Scientist: The target is a carboxypeptidase regulatory-like domain-containing protein from Planctomycetia: MMKHQIARVLVLVSIAGTCLSTASCQKTDPNRKETIPVCGEVYVDGQPAAMLQIQCHPVEGMDTQQPTITQAVTDQEGKFQLATYEAGDGAPVGEYKLTFVWQNFSAVAASYSGPDKLKKRYADPGKSPFPLRVEKGKQVDLGRIELSTK

The starting design is an 86-residue minibinder: SREELFERLKERIKKELKENGLEKEVSEEEIDKFVEKIFSYGIDTEEGGNYLIKQFFRRAESGAIVTLELPDGSSFIYKDGKLYFV

Predicted structure:
Amino acid sequence: MMKHQIARVLVLVSIAGTCLSTASCQKTDPNRKETIPVCGEVYVDGQPAAMLQIQCHPVEGMDTQQPTITQAVTDQEGKFQLATYEAGDGAPVGEYKLTFVWQNFSAVAASYSGPDKLKKRYADPGKSPFPLRVEKGKQVDLGRIELSTK
Amino acid sequence: SREELFERLKERIKKELKENGLEKEVSEEEIDKFVEKIFSYGIDTEEGGNYLIKQFFRRAESGAIVTLELPDGSSFIYKDGKLYFV
């Protein structure tokens, strides 16, 4: 009898603790969209391109009611994971054009290191041949994206 | 007014920069360009502008390298707690 009453009290405290967990929902952004993981890698002239900037451009334009910016920067192996709200969380459902800009990002890091090594060849979303379709429940691996300086 | 919105968004950017120890790293001109970029998306509310500003810094806090391409073709890059202009 006493053990059952203790167990009932612990369950009620756990339910109250669950309510405290719902208080942490105040960290939930009310404008936050669900995101779907998207990854890939970028090669330029057959070599992995480090510190290359990737931008997603919604084909239908910015959703001004729930605005988002989705982007990535490649690592030393040319790999990337798109981010919208947090590192690696992906992109909202939608259709995008990808653009690519590759500037020198010096290890000394304090200086702007010059113009786009791709010569803006891939910087115009209106001319981009790189679509991205993001659908609910379907993680996306873009595989190897091959770019050229030529 | 648009002028009032511009100033409110500038104040929000300055607040975020101060909270991240970056207020001396960014000029008034660069803050103006940040607000102009927000407007270029068609955003015309304080809520929408603050939301994108917060997203910029939140991605950085989570360990992402964050970029913002400015209207003149230059960019902010935020990496490892430092802000760069390219």
């Amino acid at each position: 009898m006493m053990k059952h009453q203790i167990a009932r009290v612990l369950v009620l405290v756990s339910i109250a603790g669950t309510c405290l967990s719902t208080a942490s929902c105040q960290k939930t952004d009310p404008n936050r969209k669900e995101t779907i993981p998207v990854c890939g890698e970028v090669y330029v002239d057959g070599q992995p391109a480090a510190m290359l900037q990737i931008q997603c451009h919604p084909v239908e334009g910015m959703d001004t009611q729930q605005p988002t910016i989705t982007q990535a920067v490649t690592d030393q192996e040319g790999k990337f994971q798109l981010a919208t709200y947090e590192a690696g969380d992906g992109a909202p459902v939608g259709e995008y054009k990808l653009t690519f800009v590759w500037q020198n990002f010096s290890a000394v890091a304090a200086s702007y290191s010059g113009p786009d090594k791709l010569k803006k060849r891939y910087a115009d979303p209106g001319k981009s041949p790189f679509p991205l379709r993001v659908e609910k429940g379907k993680q996306v691996d873009l595989g190897r994206i091959e770019l050229s300086t030529k | 007014s648009r002028e009032e919105l511009f100033e409110r968004l500038k104040e929000r950017i300055k607040k975020e920069l101060k909270e991240n120890g970056l207020e001396k790293e960014v000029s008034e001109e660069e803050i103006d360009k940040f607000v102009e970029k927000i407007f270029s998306y068609g955003i015309d509310t304080e809520e929408g502008g603050n939301y994108l500003i917060k997203q910029f810094f939140r991605r950085a806090e989570s360990g992402a390298i964050v970029t913002l391409e400015l209207p003149d073709g230059s960019s902010f890059i935020y990496k490892d707690g430092k802000l760069y202009f390219v």

Where do they meet?

Colleague: The binder's third helix and nearby Y41 and I43 cover target loops around M62 to I69 and A83 to A87. Its strands meet the target's strands, with binder T67 at target Q71, and binder Y84 and V86 against target F105, A110 and Y112. Every structure and outcome here is a computational estimate, not a measurement.

Scientist: How does the binder fare with R59Q/Y84L?

Colleague: It ranks far worse. Helical R59 hydrogen-bonds to the backbone of target I69 and T84, while strand residue Y84 rests on target F105 and A110. The candidate has no reliable placement, so its contacts cannot tell us which change matters.

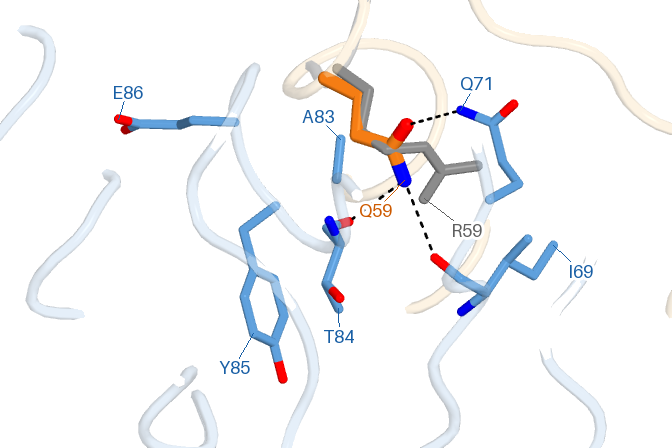
R59Q near target I69, T84 and Y85, with the old side chain gray, the new one orange and target residues blue. Throughout, dashed lines are the polar contacts of just the one model drawn; the text counts only contacts that most of the models share.

Scientist: What about L52N/K79R?

Colleague: That is predicted to impair binding severely. L52, on the third helix, nestles against target M62, P67, T68 and I69, and strand residue K79 touches target M51. The new pose is uncertain, but polar asparagine plausibly suits leucine's greasy patch poorly.

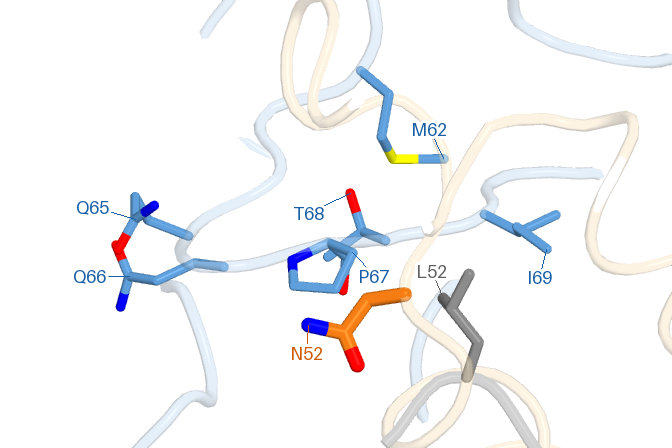
L52N, overlaid on the earlier design's pose, near target M62, P67 and I69.

Scientist: And A64Q/Y84M?

Colleague: It is computed to be strongly unfavorable. Loop residue 64 still touches target A87, but methionine at 84 trades target F105 for S111, and binder S62 loses its hydrogen bond to A87. Either the missing aromatic ring or a crowded loop could be responsible.

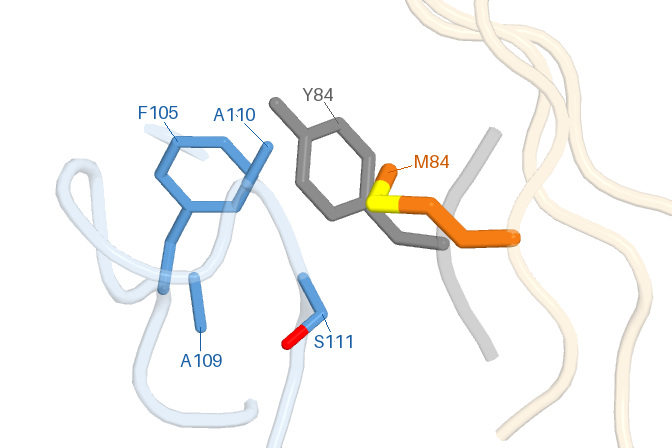
Y84M beside target F105, A110 and S111.

Scientist: Suppose we make Q55E/A64R.

Colleague: The candidate ranks much worse, with no dependable pose. The binder's helical Q55 hydrogen-bonds to the backbone of target P67. Glutamate cannot donate that bond, and arginine adds bulk where A64 meets target A87, so both are suspects.

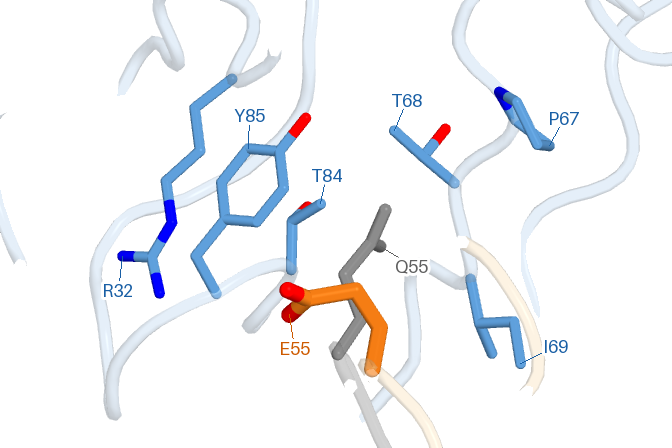
Binder Q55E near target P67, I69 and Y85.

Scientist: What does R59Q/L68V do?

Colleague: It is predicted to impair binding greatly. Glutamine keeps arginine's backbone bonds to target I69 and T84, and strand residue L68 only grazes target I69 before the change. The contacts don't explain the drop, though the lost positive charge might.

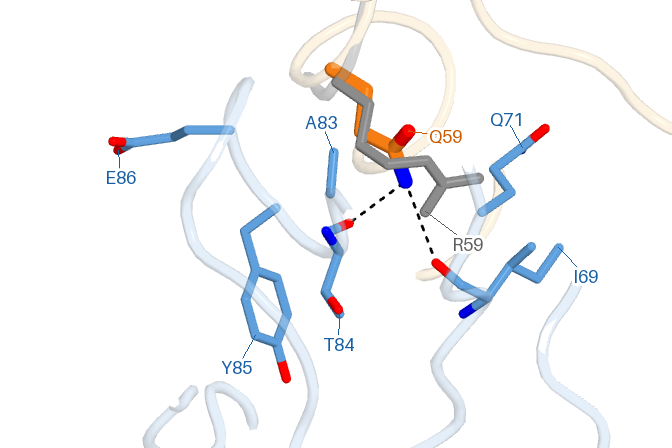
R59Q among target I69, A83, T84 and Y85.

Scientist: How about R58K/F85L?

Colleague: This ranks better and becomes the working design. Helical R58 forms a salt bridge with target E86 but sits near the like charge of target R32. Lysine does neither, just brushing target Y85. Strand position 85 skims target Y112 either way. Reduced repulsion may help, but neither change is isolated.

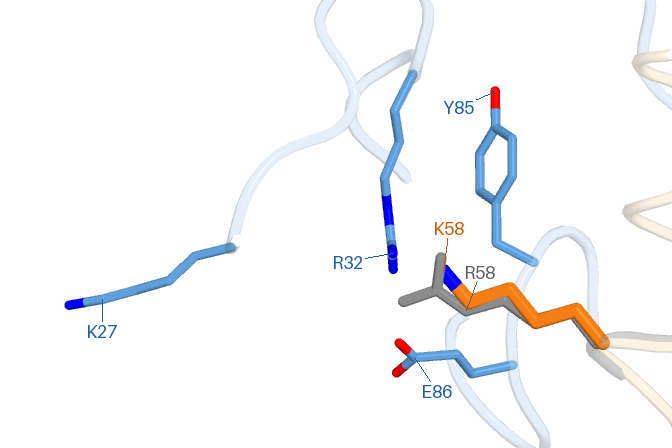
R58K near target R32, Y85 and E86.

Scientist: From there, R59F/I77E?

Colleague: It is computed to be highly unfavorable, and the pose is unresolved. Phenylalanine cannot make R59's side-chain hydrogen bonds, and glutamate puts a charge where strand residue I77 leans on target Y112. Either could be costly.

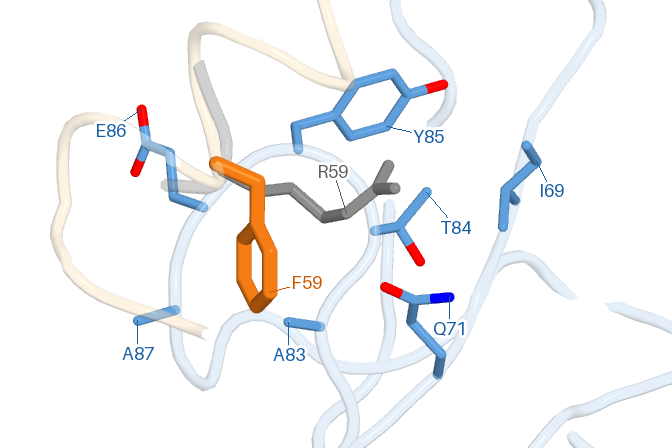
R59F, superimposed on the earlier design's pose, near target I69, T84 and Y85.

Scientist: What happens with Q55M/T67I?

Colleague: The ranking is far worse. Methionine touches target T68 as well as Y85. Isoleucine keeps the strand's backbone bond to target Q71 and reaches target V73, but loses threonine's side-chain bond to Q71. Binder I43 and L52 also leave target M62. Added nonpolar contact seems a poor substitute for polar groups here.

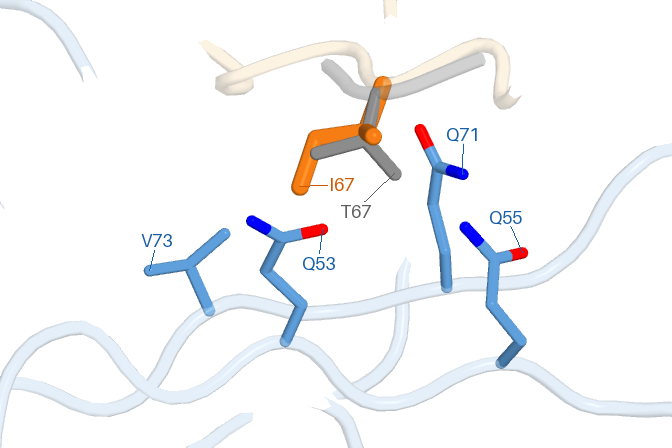
T67I facing target Q53, Q55, Q71 and V73.

Scientist: And I43A/Y84L?

Colleague: Binding is predicted to be badly impaired, with no trustworthy pose. Loop residue I43 covers target M62, T64 and P67, and Y84 spans target F105 and A110 to Y112. Shrinking both probably removes packing at separate ends of the site.

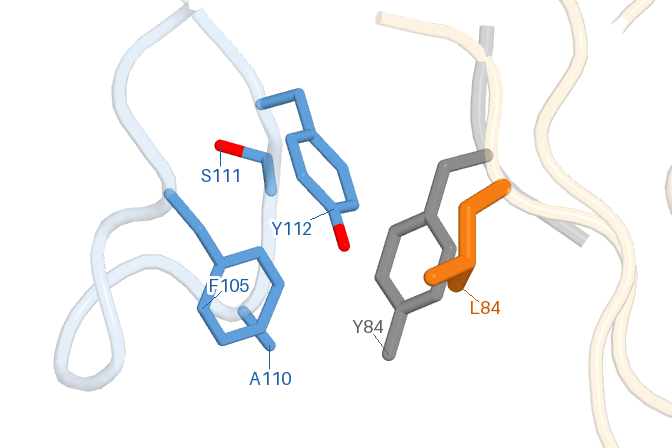
Y84L, placed on the earlier design's pose, near target F105, A110 and Y112.

Scientist: What of G48M/R59F?

Colleague: It ranks far below the working design. Methionine on the third helix rests on target P67, which glycine hardly reaches. Phenylalanine touches target A83 and E86 but lacks the backbone bonds to target I69 and T84. That loss may outweigh the new packing.

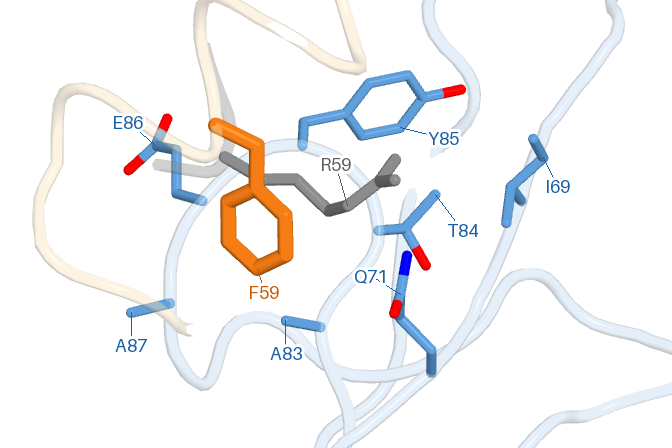
R59F near target I69, A83, T84 and E86.

Scientist: Take R59M/T67S.

Colleague: The pair is computed to be very unfavorable. Methionine still lies along target A83, T84 and Y85, without arginine's charge or hydrogen bonds. Serine bonds to target Q53 and Q55 while losing the side-chain bond to Q71. Packing alone may be insufficient at 59, though serine could contribute to the drop.

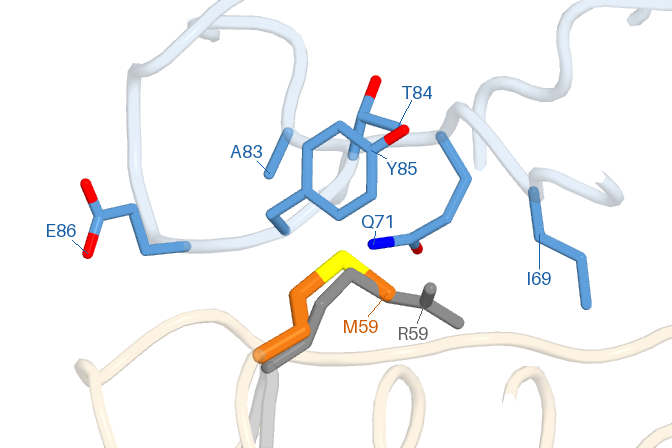
R59M alongside target A83, T84 and Y85.

Scientist: How does I43K/K58H come out?

Colleague: It ranks much worse and has no convincing pose. K58 makes little contact, so I suspect the charge introduced where I43 covers target M62 and P67, but histidine cannot be cleared.

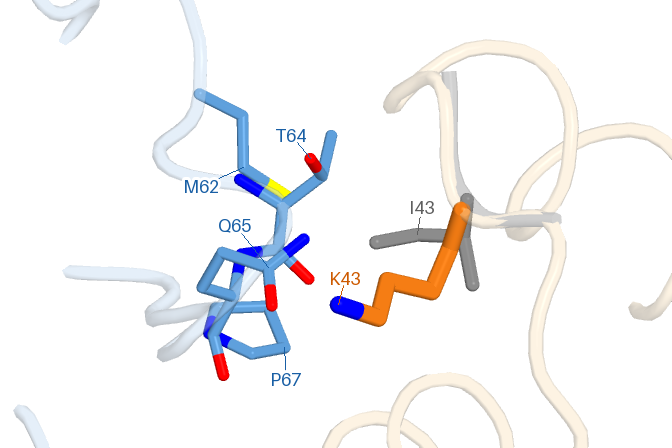
I43K, laid over the earlier design's pose, near target M62, T64 and P67.

Scientist: And R59E/S62R?

Colleague: That is predicted to impair binding heavily, and the placement is uncertain. Glutamate reverses the charge at 59, near acidic target E86. Arginine replaces the small helical serine that touches E86 and bonds to the backbone of target A87, where it may not fit.

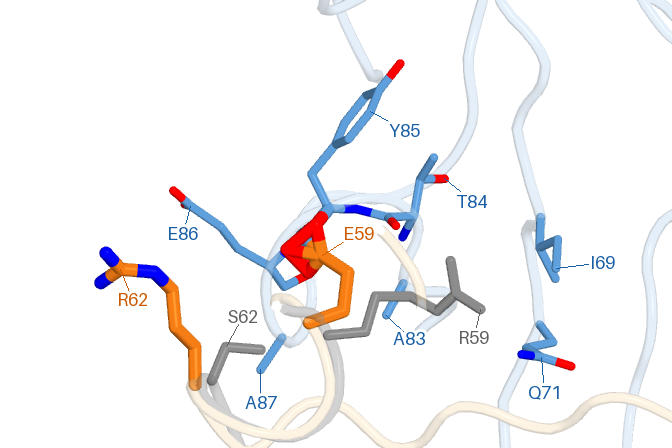
R59E and S62R near target T84, E86 and A87.

Scientist: What about S62K/I77Y?

Colleague: It is computed to be sharply unfavorable, also without a reliable pose. Both side chains grow, so crowding near target A87 or Y112 is possible, as is losing serine's hydrogen bond.

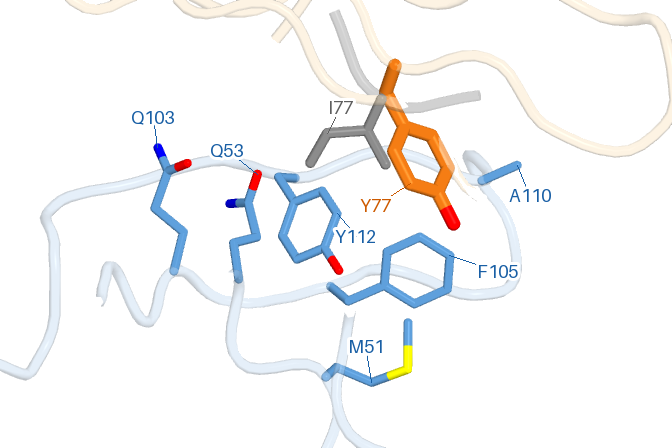
I77Y near target F105, A110 and Y112.

Scientist: What do we get from Y51N/V66T?

Colleague: It ranks far better and becomes the working design, retaining K58 and L85. Helical Y51 bonds to target D29 and the R32 backbone and touches target N31, P67 and Y85, whereas asparagine only brushes N31. Strand position 66 grazes target Q71 before and after. Meanwhile, binder Q55 gains a bond to the target I69 backbone, and binder T67 gains one to target Q55. Removing the ring may let the helix seat better, though V66T could share the credit.

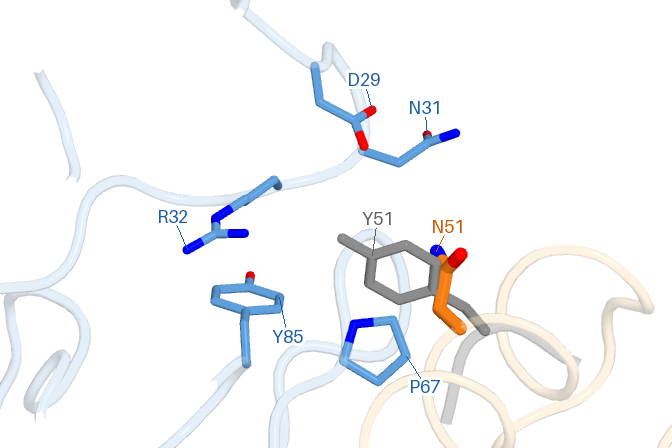
Y51N near target D29, N31, R32 and Y85.

Scientist: On that background, K58E/I77N?

Colleague: Binding is predicted to be greatly impaired. Glutamate forms a salt bridge with target R32 but approaches the like charge of target D29. Asparagine gives up most of isoleucine's contact with target Y112, and binder I43 and L52 slip off target M62. The lost packing may outweigh the salt bridge.

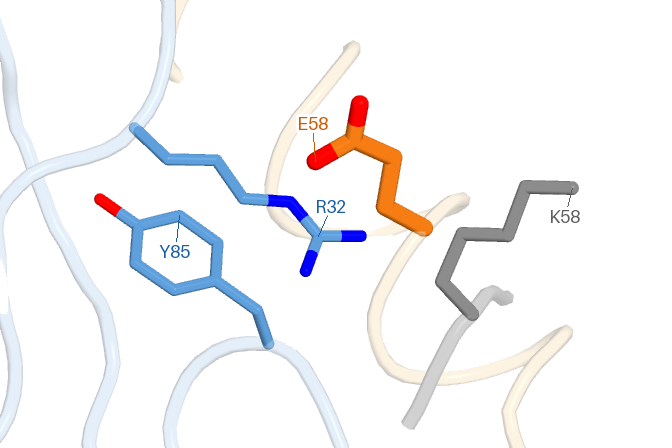
K58E near target R32 and Y85.

Scientist: And G48Q/Q55L?

Colleague: The candidate ranks far worse. Glutamine at 48 gains a backbone bond to target T64. Leucine at 55 still touches target T68 and Y85 but cannot bond to the backbone of target P67 and I69, which suggests those bonds matter more.

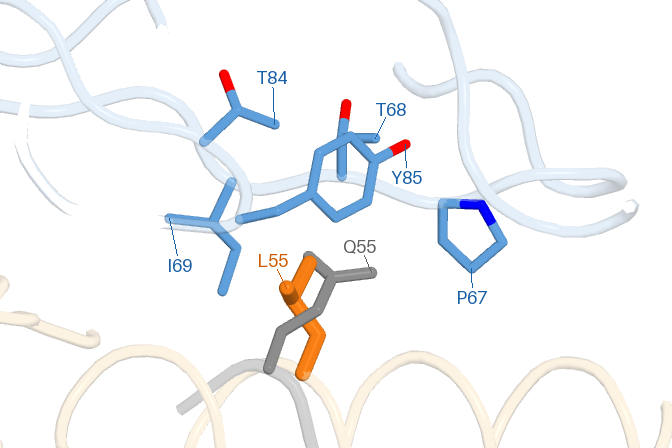
Binder Q55L among target P67, T68, I69 and Y85.

Scientist: What is the result of K58R/R59K?

Colleague: It ranks about the same, so the working design stays. Position 58 only skims target Y85 with either residue. Lysine at 59 keeps the backbone bond to target I69 and exchanges the one to T84 for a bond to target Q71. Every candidate with a neutral or acidic residue there ranks far worse, so positive charge may be what counts.

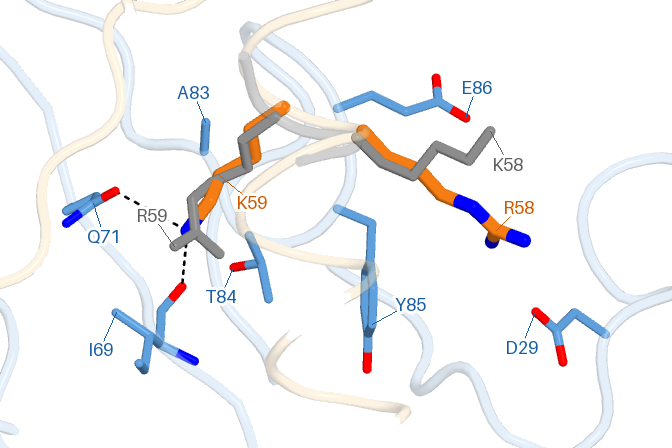
R59K and K58R near target I69, Q71, Y85 and E86.

Scientist: How about T66Q/I77F?

Colleague: It is computed to be strongly unfavorable. Position 66 still hardly meets target Q71. Phenylalanine adds target F105 and A110 to the Y112 contact, but binder K79 leaves target M51, and binder I43 and L52 leave target M62. The larger ring may shift the whole binder.

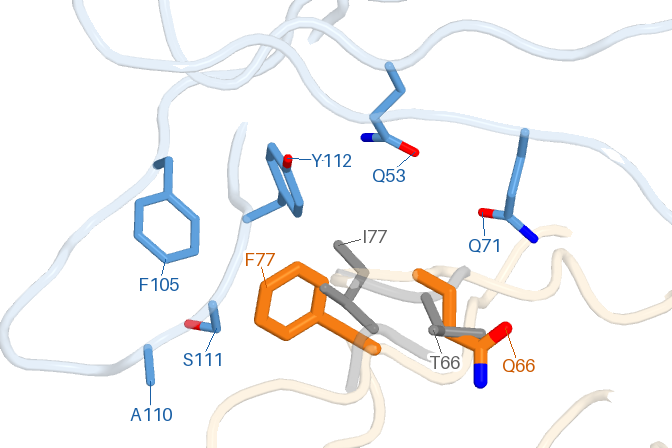
I77F and T66Q near target Q71, F105, A110 and Y112.

Scientist: Which design is best overall?

Colleague: The one carrying Y51N/R58K/V66T/F85L, which ranks far better than the start and has a confidently predicted interface: SREELFERLKERIKKELKENGLEKEVSEEEIDKFVEKIFSYGIDTEEGGNNLIKQFFKRAESGAITTLELPDGSSFIYKDGKLYLV

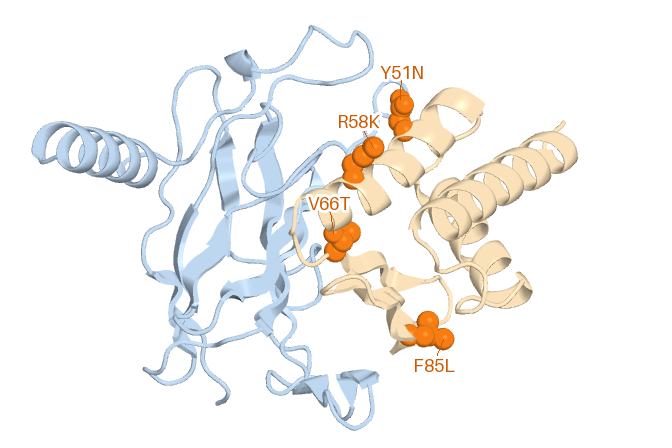
The final complex, with the target pale blue, the binder pale orange and side chains that differ from the start as orange spheres.

Scientist: So what does this target want from a binder?

Colleague: The predictions favor hydrogen-bond donors facing its loop backbone: glutamine at binder 55, arginine or perhaps lysine at 59, and a small serine at 62. They favor binder Y41, I43 and L52 packing around target M62 to I69, and binder T67 bonding to target Q55 and Q71. Across the target's strands, they keep binder I65 on target M51 and V73, compact nonpolar I77 and V86 on target Y112, and aromatic Y84 on target F105 and A110. Asparagine at binder 51 with threonine at 66 is favored, as is lysine at 58 with leucine at 85.

Because the changes come in pairs, these preferences are inferences. The predictions argue against removing the charge at binder 59, making 55 nonpolar, putting polar residues at 43, 52 or 77, enlarging 62, 64 or 77, and giving up the ring at 84.